# Designing a minibinder for a Corynebacterium Nudix hydrolase domain

The target is a Nudix hydrolase domain-containing protein from Corynebacterium.

Target sequence: MVTTGDGWAIGVDGSRRWGTLGAAGLFLCAPAEDSAEPVVLMQHRAWWTNRGDTWALPGGAIDHGESPEQGAMRETQEETGIDPADVTVLDTLVTSRVELDHVLRREAVLPEEEHLLDPVRAMIERDGDVRQALQEQPIHHPEHGGRAVFGLGAKFWWEVLDETVTEWRYSTVIARAEHPLDFILTEESTDLRWQPLSQLEELNLMPEFRATLPEVRQRVAWLWG

Starting binder: QDEKRERKIEIAKELLEELLDLFENYGDPESSKDFKNFFEYFEENSDDAIKSKRFKKQLKKYVEEAAFEFGVDFSDEFDEIYDD

Backbone model:
């Protein structure tokens, strides 16, 4: 059925987060040849992506059945070719939390689904009150059970609720390699760089990642020694 | 091989044009700007874009966003580009 965590999660603040099961990124450290501080694998987002031309961790949405550590490693391997066998996970931090409003997702009613609304449309033509019509004639999607609502963009939507989904989390998975690892360049090449831990802000960092640095650096300093 | 690739590029172009119209007319300014950059990349790099794993991932995000924000389901068009 659904095997990926792909999809938008909606916070109570109205913000969108990618990953219905949360997301994770790999903070991969390695020793530097000429310094006591570690270097960190950083990934440049292509200019044509969301938040293009910024730097962040390799990572993405956590898939169904995965731990944050597994998700971070899978995404990193997909994006860089780095072998999980060369990486040792040291710690995992939840570096961002967004309270969800129990709405798992909202989907607009598709053209082929509009006939499902026929009962309320007839009521609307007679009475002119969409909200009342939906209250008197509740309609649920035959497959996922989402309830019909009217709102955003003056359109009908399916609102799928899940009261067990209370918080979206981003996990920063701190890991170590014995030395800076080689990575695979492809035609889709994203710049990849081993950047000294103290010099991460010299890169144009994704704002959400930049915000995590005080906490992550403190933990790395403790783990690295 | 070439005809199949050209057809996928044509389908992708049509999908992206529909998405552009949606984002320009109904999207917030930041989303519209991000999508315009994405569309420009496709126009300049169609062959590479169609084969790109990163491009596919990003296109899927926009297809899901279109469904969520604008109520337009492009999943059939997306699958036609990549599943066949």
């Amino acid at each position: 059925m659904v095997t990926t965590g792909d999809g938008w999660a909606i916070g109570v603040d109205g913000s969108r987060r990618w990953g219905t099961l949360g997301a994770a990124g790999l903070f991969l450290c390695a020793p530097a040849e000429d310094s006591a501080e570690p270097v960190v694998l950083m990934q440049h987002r292509a200019w044509w992506t969301n938040r293009g031309d910024t730097w962040a961790l390799p990572g993405g949405a956590i898939d169904h059945g995965e731990s944050p550590e597994q998700g971070a490693m899978r995404e990193t391997q997909e994006e860089t070719g780095i072998d999980p066998a060369d990486v040792t996970v040291l710690d995992t931090l939840v570096t961002s939390r967004v309270e969800l409003d129990h709405v798992l997702r909202r989907e607009a009613v598709l053209p082929e689904e509009e006939h499902l609304l026929d009962p309320v449309r007839a009521m609307i033509e007679r009475d002119g009150d969409v909200r009342q019509a939906l209250q008197e004639q509740p309609i649920h999607h035959p497959e996922h059970g989402g309830r019909a609502v009217f709102g955003l963009g003056a359109k009908f939507w399916w609102e799928v609720l899940d009261e067990t989904v209370t918080e979206w989390r981003y996990s920063t998975v701190i890991a170590r390699a014995e030395h800076p690892l080689d990575f695979i360049l492809t035609e889709e090449s994203t710049d990849l760089r081993w950047q000294p831990l103290s010099q991460l802000e010299e890169l144009n960092l994704m704002p959400e990642f930049r915000a995590t640095l005080p906490e992550v650096r403190q933990r790395v300093a403790w783990l690295w020694g | 091989q070439d005809e199949k690739r050209e057809r996928k590029i044509e389908i992708a172009k049509e999908l992206l044009e529909e998405l552009l119209d949606l984002f320009e007319n109904y999207g917030d300014p930041e989303s519209s700007k991000d999508f315009k950059n994405f569309f420009e990349y496709f126009e300049e790099n169609s062959d590479d874009a169609i084969k790109s794993k990163r491009f596919k991932k990003q296109l899927k995000k926009y297809v899901e966003e279109a469904a969520f924000e604008f109520g337009v389901d492009f999943s059939d068009e997306f699958d036609e580009i990549y599943d066949d």

Nothing here is measured in a lab: every structure and every outcome is a computer prediction.

## Helix 4 and the target's tryptophans

Does the F55L variant bind more tightly than its parent, the best design so far?

Prediction: No, less tightly, so F55 stays. In the parent, this residue of the binder's helix 4 rests against the target's W48. The leucine variant has no reliable placement on the target, so its contacts are unknown. The larger, aromatic side chain may be needed to support the tryptophan.

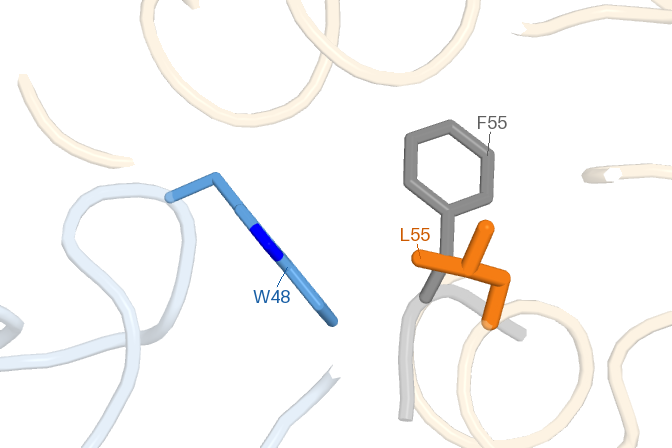
F55L beside the target's W48, with the old side chain gray, the new one orange and target residues blue. Dashes in these pictures mark polar contacts in a single prediction; the description keeps to bonds found in a majority of the models.

After K61M, does binding go down?

Prediction: No, it goes up, and this variant becomes the parent. On helix 4, lysine lies against the target's W18, while methionine reaches W8 and N50 as well. A flexible, uncharged chain probably suits the two tryptophans better, enough to outweigh a lost hydrogen bond from the binder's Q58 to the target's N50.

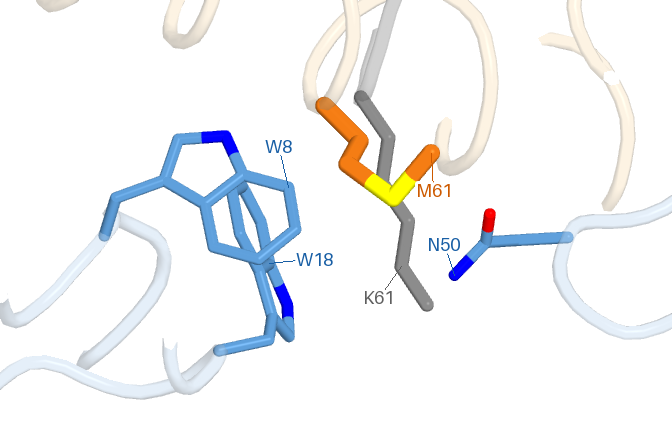
K61M with the target's W8, W18 and N50.

## The flanks of the interface

Where does the variant with Y26L and S52N land relative to the parent?

Prediction: On par, and neither edit is kept. Helix 1 gives up the tyrosine's contact with the target's L152 and G153. In the loop before helix 4, where serine has no lasting contact, asparagine hydrogen-bonds to the target's E188 and the backbone of E187. The loss and gain may cancel, or both may matter little.

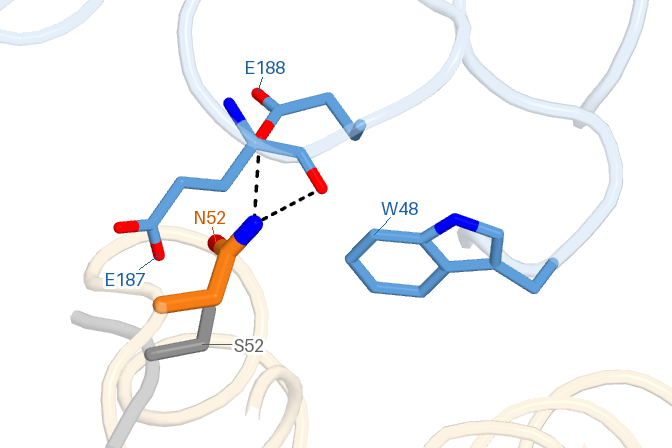
S52N near the target's W48, E187 and E188.

After S52N and R54Y, does the binder hold the target more or less avidly?

Prediction: Apparently neither, so the parent stands. The binder's N52 again hydrogen-bonds to the target's E187. On helix 4, tyrosine gives up arginine's contact with the target's W48 and salt bridge to E79, keeps touching E188, and hydrogen-bonds to the backbone of E78. This looks like an even exchange.

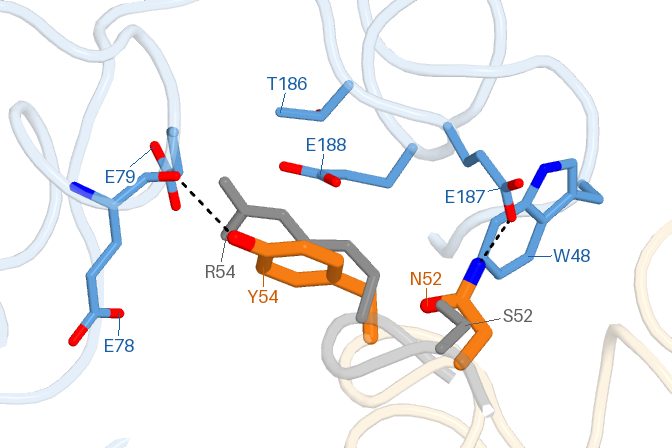
R54Y and S52N among the target's W48, E78, E79, E187 and E188.

Does the variant with Y41W and G71E bind more tightly than the parent?

Prediction: No, just as tightly, and the edits are dropped. On helix 2, tryptophan keeps tyrosine's packing against the target's W47 and W48 but loses its hydrogen bond to E187. At loop position 71, glycine only grazes the target, whereas glutamate meets L152 and W157 and hydrogen-bonds to the L152 backbone. Added contacts need not mean a better design.

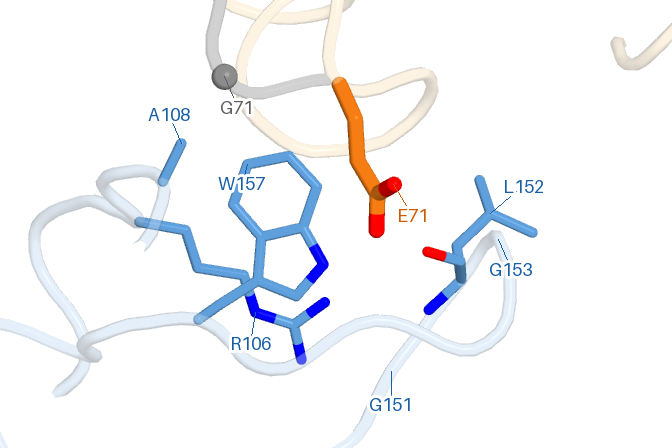
G71E near the target's L152 and W157.

With S31E and R54Y, does binding weaken?

Prediction: No, it stays level, leaving the parent in place. On helix 2, glutamate turns serine's hydrogen bond with the target's R16 into a salt bridge. The binder's Y54 again trades the E79 bridge for a hydrogen bond to the target's E78 backbone, and the binder's K57 loses its bridge to E78. Both R54Y variants suggest that the arginine is replaceable.

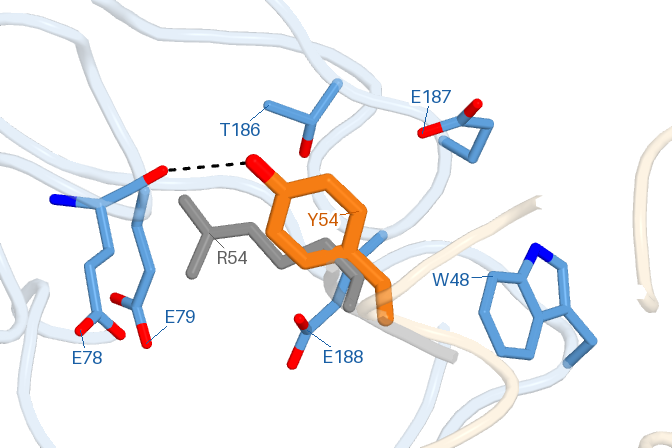
R54Y with the target's E78, E79, T186 and E188.

Where does the variant with Y26N and K60M rank against the parent?

Prediction: Below it, so it is set aside. Asparagine loses tyrosine's contact with the target's L152 and G153. On helix 4, lysine only brushes the target's D6 and W18, while methionine meets L152 as the binder shifts. The binder's M61 and E65 both leave the target's W8. Since the earlier variant lacking Y26 holds level, the shift may matter more than the missing ring.

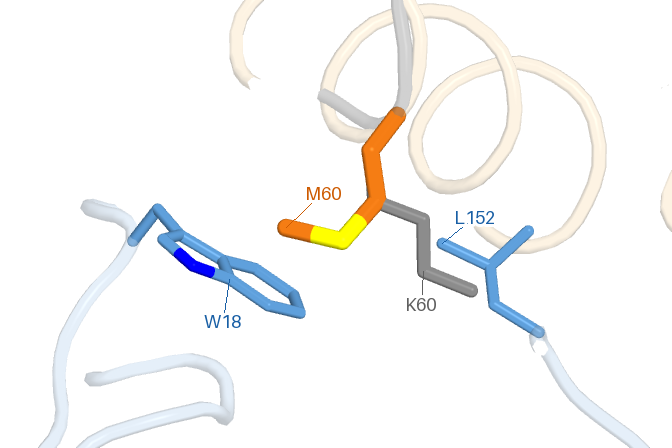
K60M with the target's W18 and L152, the old binder overlaid on the new pose.

## Helices 2 and 4 around the target's W48 and N50

After F38L, is binding more or less avid?

Prediction: More avid, it seems, and L38 is carried forward. Both side chains pack from helix 2 against the target's W48. With leucine, the binder's D34 also touches the target's N50, and Q58 hydrogen-bonds to that residue's side chain and backbone. The smaller hydrophobic group may let the neighboring polar residues settle closer.

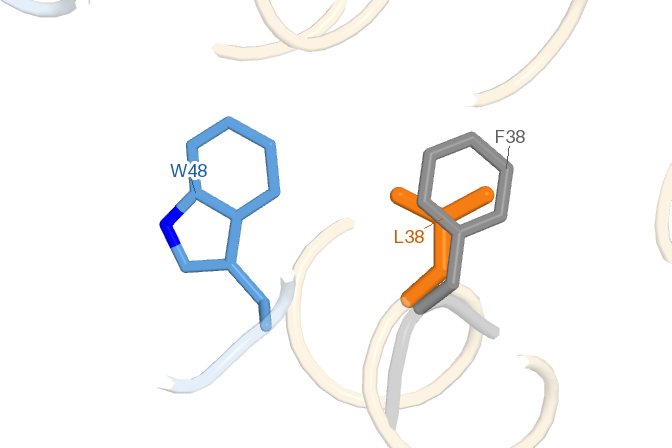
F38L against the target's W48.

Does the variant with K57H and F70M bind more tightly than the parent?

Prediction: No, far less tightly, and both edits are discarded. On helix 4, lysine forms salt bridges with the target's E75 and E78, while the shorter, mostly neutral histidine meets D6 and W18 instead. Methionine loses phenylalanine's contact with the target's L152. The binder shifts, separating its D28 and S31 from the target's R16 and its D34 from N50. Either edit could be responsible.

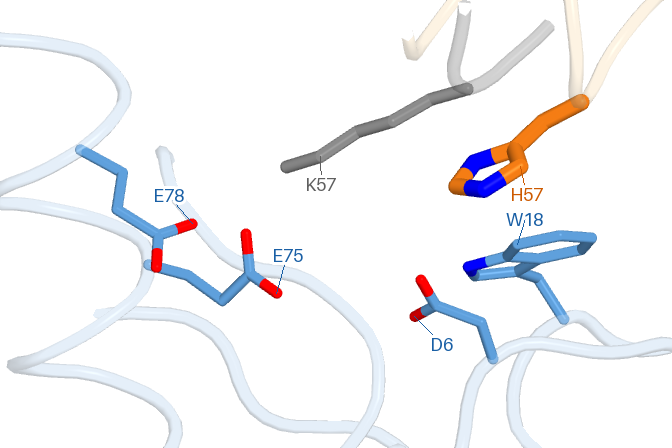
K57H with the target's D6, W18, E75 and E78.

After Q58E and E65I, does binding drop?

Prediction: No, it rises, and both helix 4 edits enter the parent. Like glutamine, E58 touches the target's T49 and hydrogen-bonds to the N50 backbone. It now packs against N50, while the binder's D34 supplies the hydrogen bond to that side chain. I65 replaces a salt bridge to the target's R16 with packing on it, and still touches W8. A nonpolar group plausibly suits the tryptophan and arginine's hydrocarbon stem, though neither edit is tested alone.

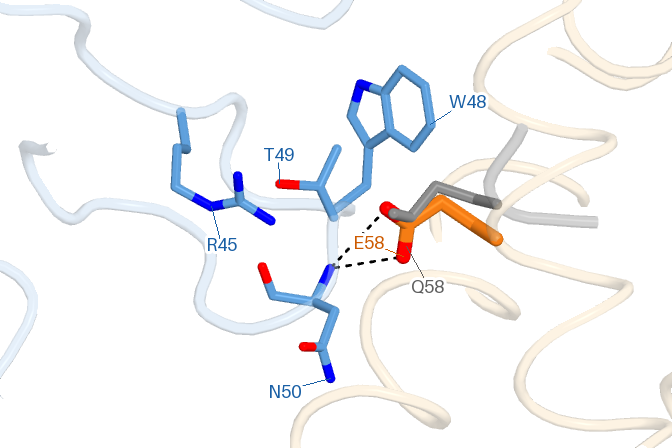
Q58E beside the target's R45, W48, T49 and N50.

Where does the Y41A variant land relative to the parent?

Prediction: Below it, so Y41 remains. Alanine still touches the target's W47 and W48, but a methyl group offers much less surface than a ring. The binder's F55 also loses the target's W48, K57 loses E75, and F68 loses R105. As the earlier variant with tryptophan here holds level, the position appears to need bulk more than the hydroxyl.

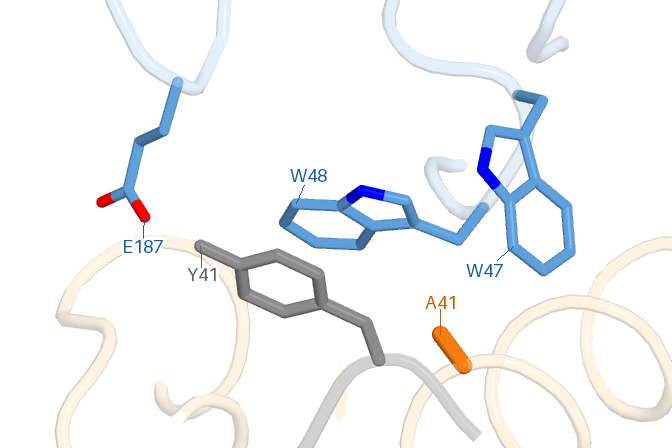
Y41A with the target's W47, W48 and E187.

After S52D and I65L, does the binder bind more or less avidly?

Prediction: Much less avidly, it seems, and the parent is retained. Serine just skims the target's W48 and E187. Aspartate presses against W48 and E188, bringing a negative charge to an acidic loop. Leucine meets the target's W8 and R16 as isoleucine does, while the binder's D34 loses its packing on N50 and its hydrogen bond to the R51 backbone. Repulsion is a plausible cause, but leucine's different shape cannot be excluded.

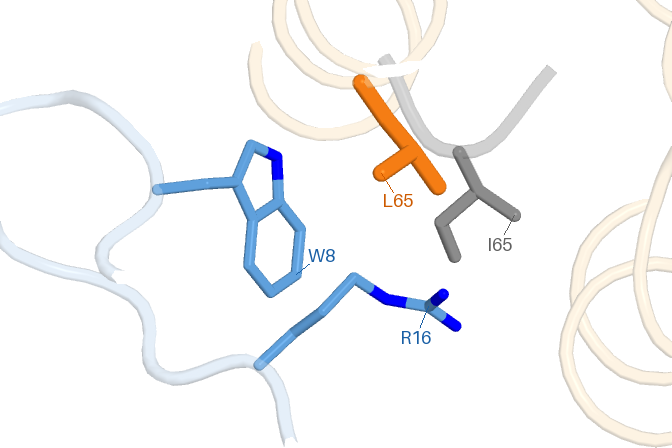
I65L against the target's W8 and R16.

Does the variant with M61L and E64L bind more tightly than the parent?

Prediction: No, less tightly, so neither helix 4 edit is adopted. L61 keeps touching the target's W8 and N50 and gains R16, but loses methionine's contact with W18 and the backbone hydrogen bond to W8. L64 packs on W8, which glutamate only grazes, while the binder's I65 loses that tryptophan. Two branched leucines may fit this patch less well than the slender methionine and its original neighbor.

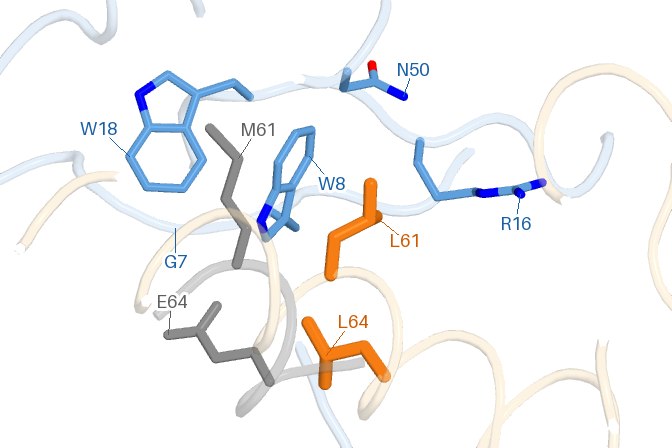
M61L and E64L with the target's W8, R16, W18 and N50.

## Charged residues and the binder's outer surface

After E30Q and R54V, does binding go down?

Prediction: No, it goes up, and this variant is the new parent. On helix 2, glutamine replaces a salt bridge to the target's R51 with simple packing. Valine removes a positive charge that sits near the target's R45, keeps contact with W48 and E188, and touches E187 in place of T49. Relief of that repulsion may help, although the two edits cannot be separated. The gain comes despite the binder's K57 losing its bridge to the target's E75.

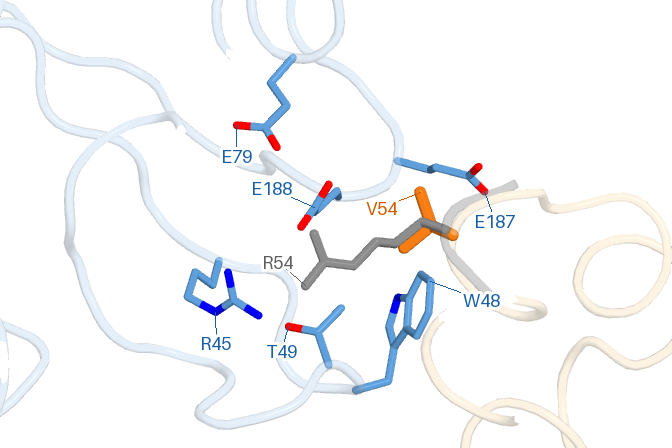
R54V among the target's R45, W48, E187 and E188.

Where does the variant with I11E and E18A stand against the parent?

Prediction: On par, and it is not carried forward. Neither helix 1 position has a stable contact with the target before or after, which probably explains the indifference. Elsewhere, the binder's Y62 gains a hydrogen bond to the target's N50, and F55 loses contact with W48.

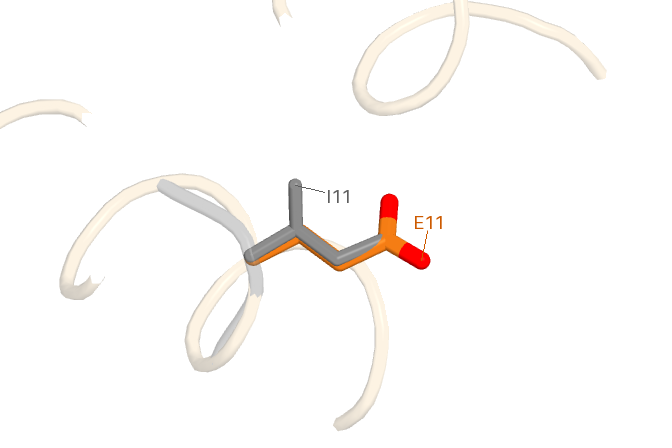
I11E, with the old binder overlaid on the new pose and no target residue close enough to draw.

With E40Q and D48K, is binding more or less avid?

Prediction: Apparently neither, so the parent is unchanged. On helix 2, glutamine lies against the target's W47 just as glutamate does, suggesting that this contact needs no charge. Position 48 on the binder's helix 3 stays out of regular contact with either charge.

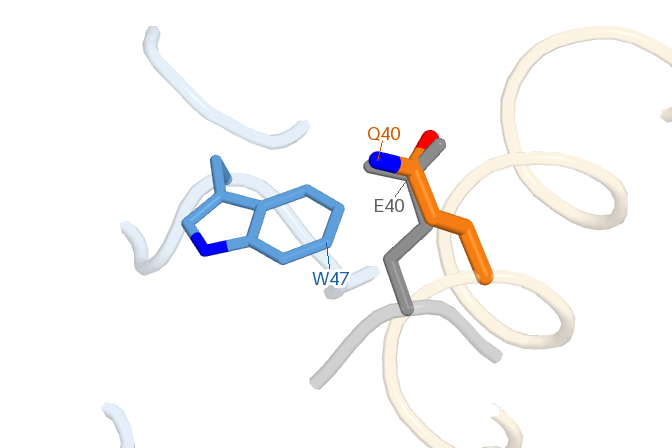
E40Q beside the target's W47.

Does the variant with L38D and E69D bind more tightly than the parent?

Prediction: No, far less tightly, and both edits are rejected. In the parent, L38 packs on the target's W48, and E69 on helix 4 forms a salt bridge with R16. The variant has no dependable pose, so new contacts cannot be assigned. Placing a charge against the tryptophan is probably costly, and the shorter acid at 69 may also struggle to reach the arginine.

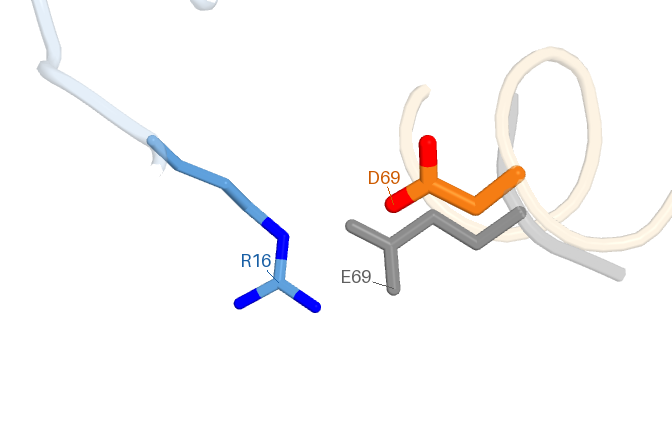
E69D near the target's R16, with the variant overlaid on the parent's pose.

## What this target wants from a binder

The best design carries E30Q, F38L, R54V, Q58E, K61M and E65I. It is predicted to bind far better than the starting binder, with a confidently modelled interface.

Final binder: QDEKRERKIEIAKELLEELLDLFENYGDPQSSKDFKNLFEYFEENSDDAIKSKVFKKELKMYVEIAAFEFGVDFSDEFDEIYDD

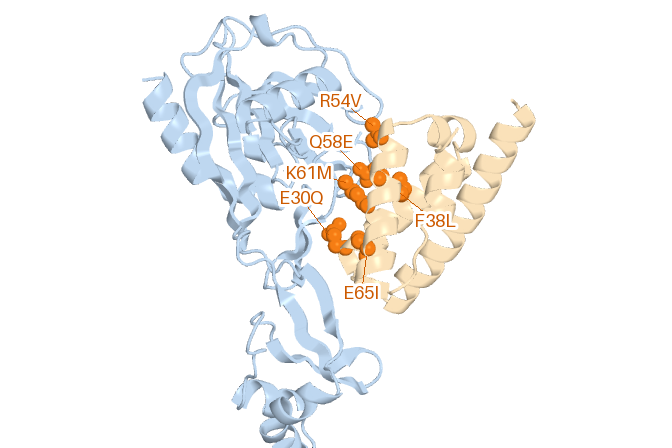
The final complex, with the target pale blue, the binder pale orange and side chains that differ from the start as orange spheres.

The predictions favor hydrophobic cover for two tryptophan patches. At the target's W47 and W48, they favor leucine at binder position 38, a large aromatic at 41 and phenylalanine at 55, with valine alongside at 54. At the target's W8 and W18, they favor methionine at 61, with isoleucine at 65 spanning W8 and R16.

Polar contacts complete the modelled interface. The binder's D34 and E58 hydrogen-bond to the target's N50, while D28, S31 and E69 engage R16, and S52 meets E187. Extra polar contacts on the flanks bring no clear predicted gain, and salt bridges from positions 30, 54 and 65 appear dispensable.

The predictions argue most directly against shrinking the binder's Y41 to alanine or F55 to leucine. Paired edits also suggest avoiding aspartate at 38 or 52, replacing M61 with leucine, and changes at 57 or 60 that come with a shifted pose, though in each case the companion edit may share the blame.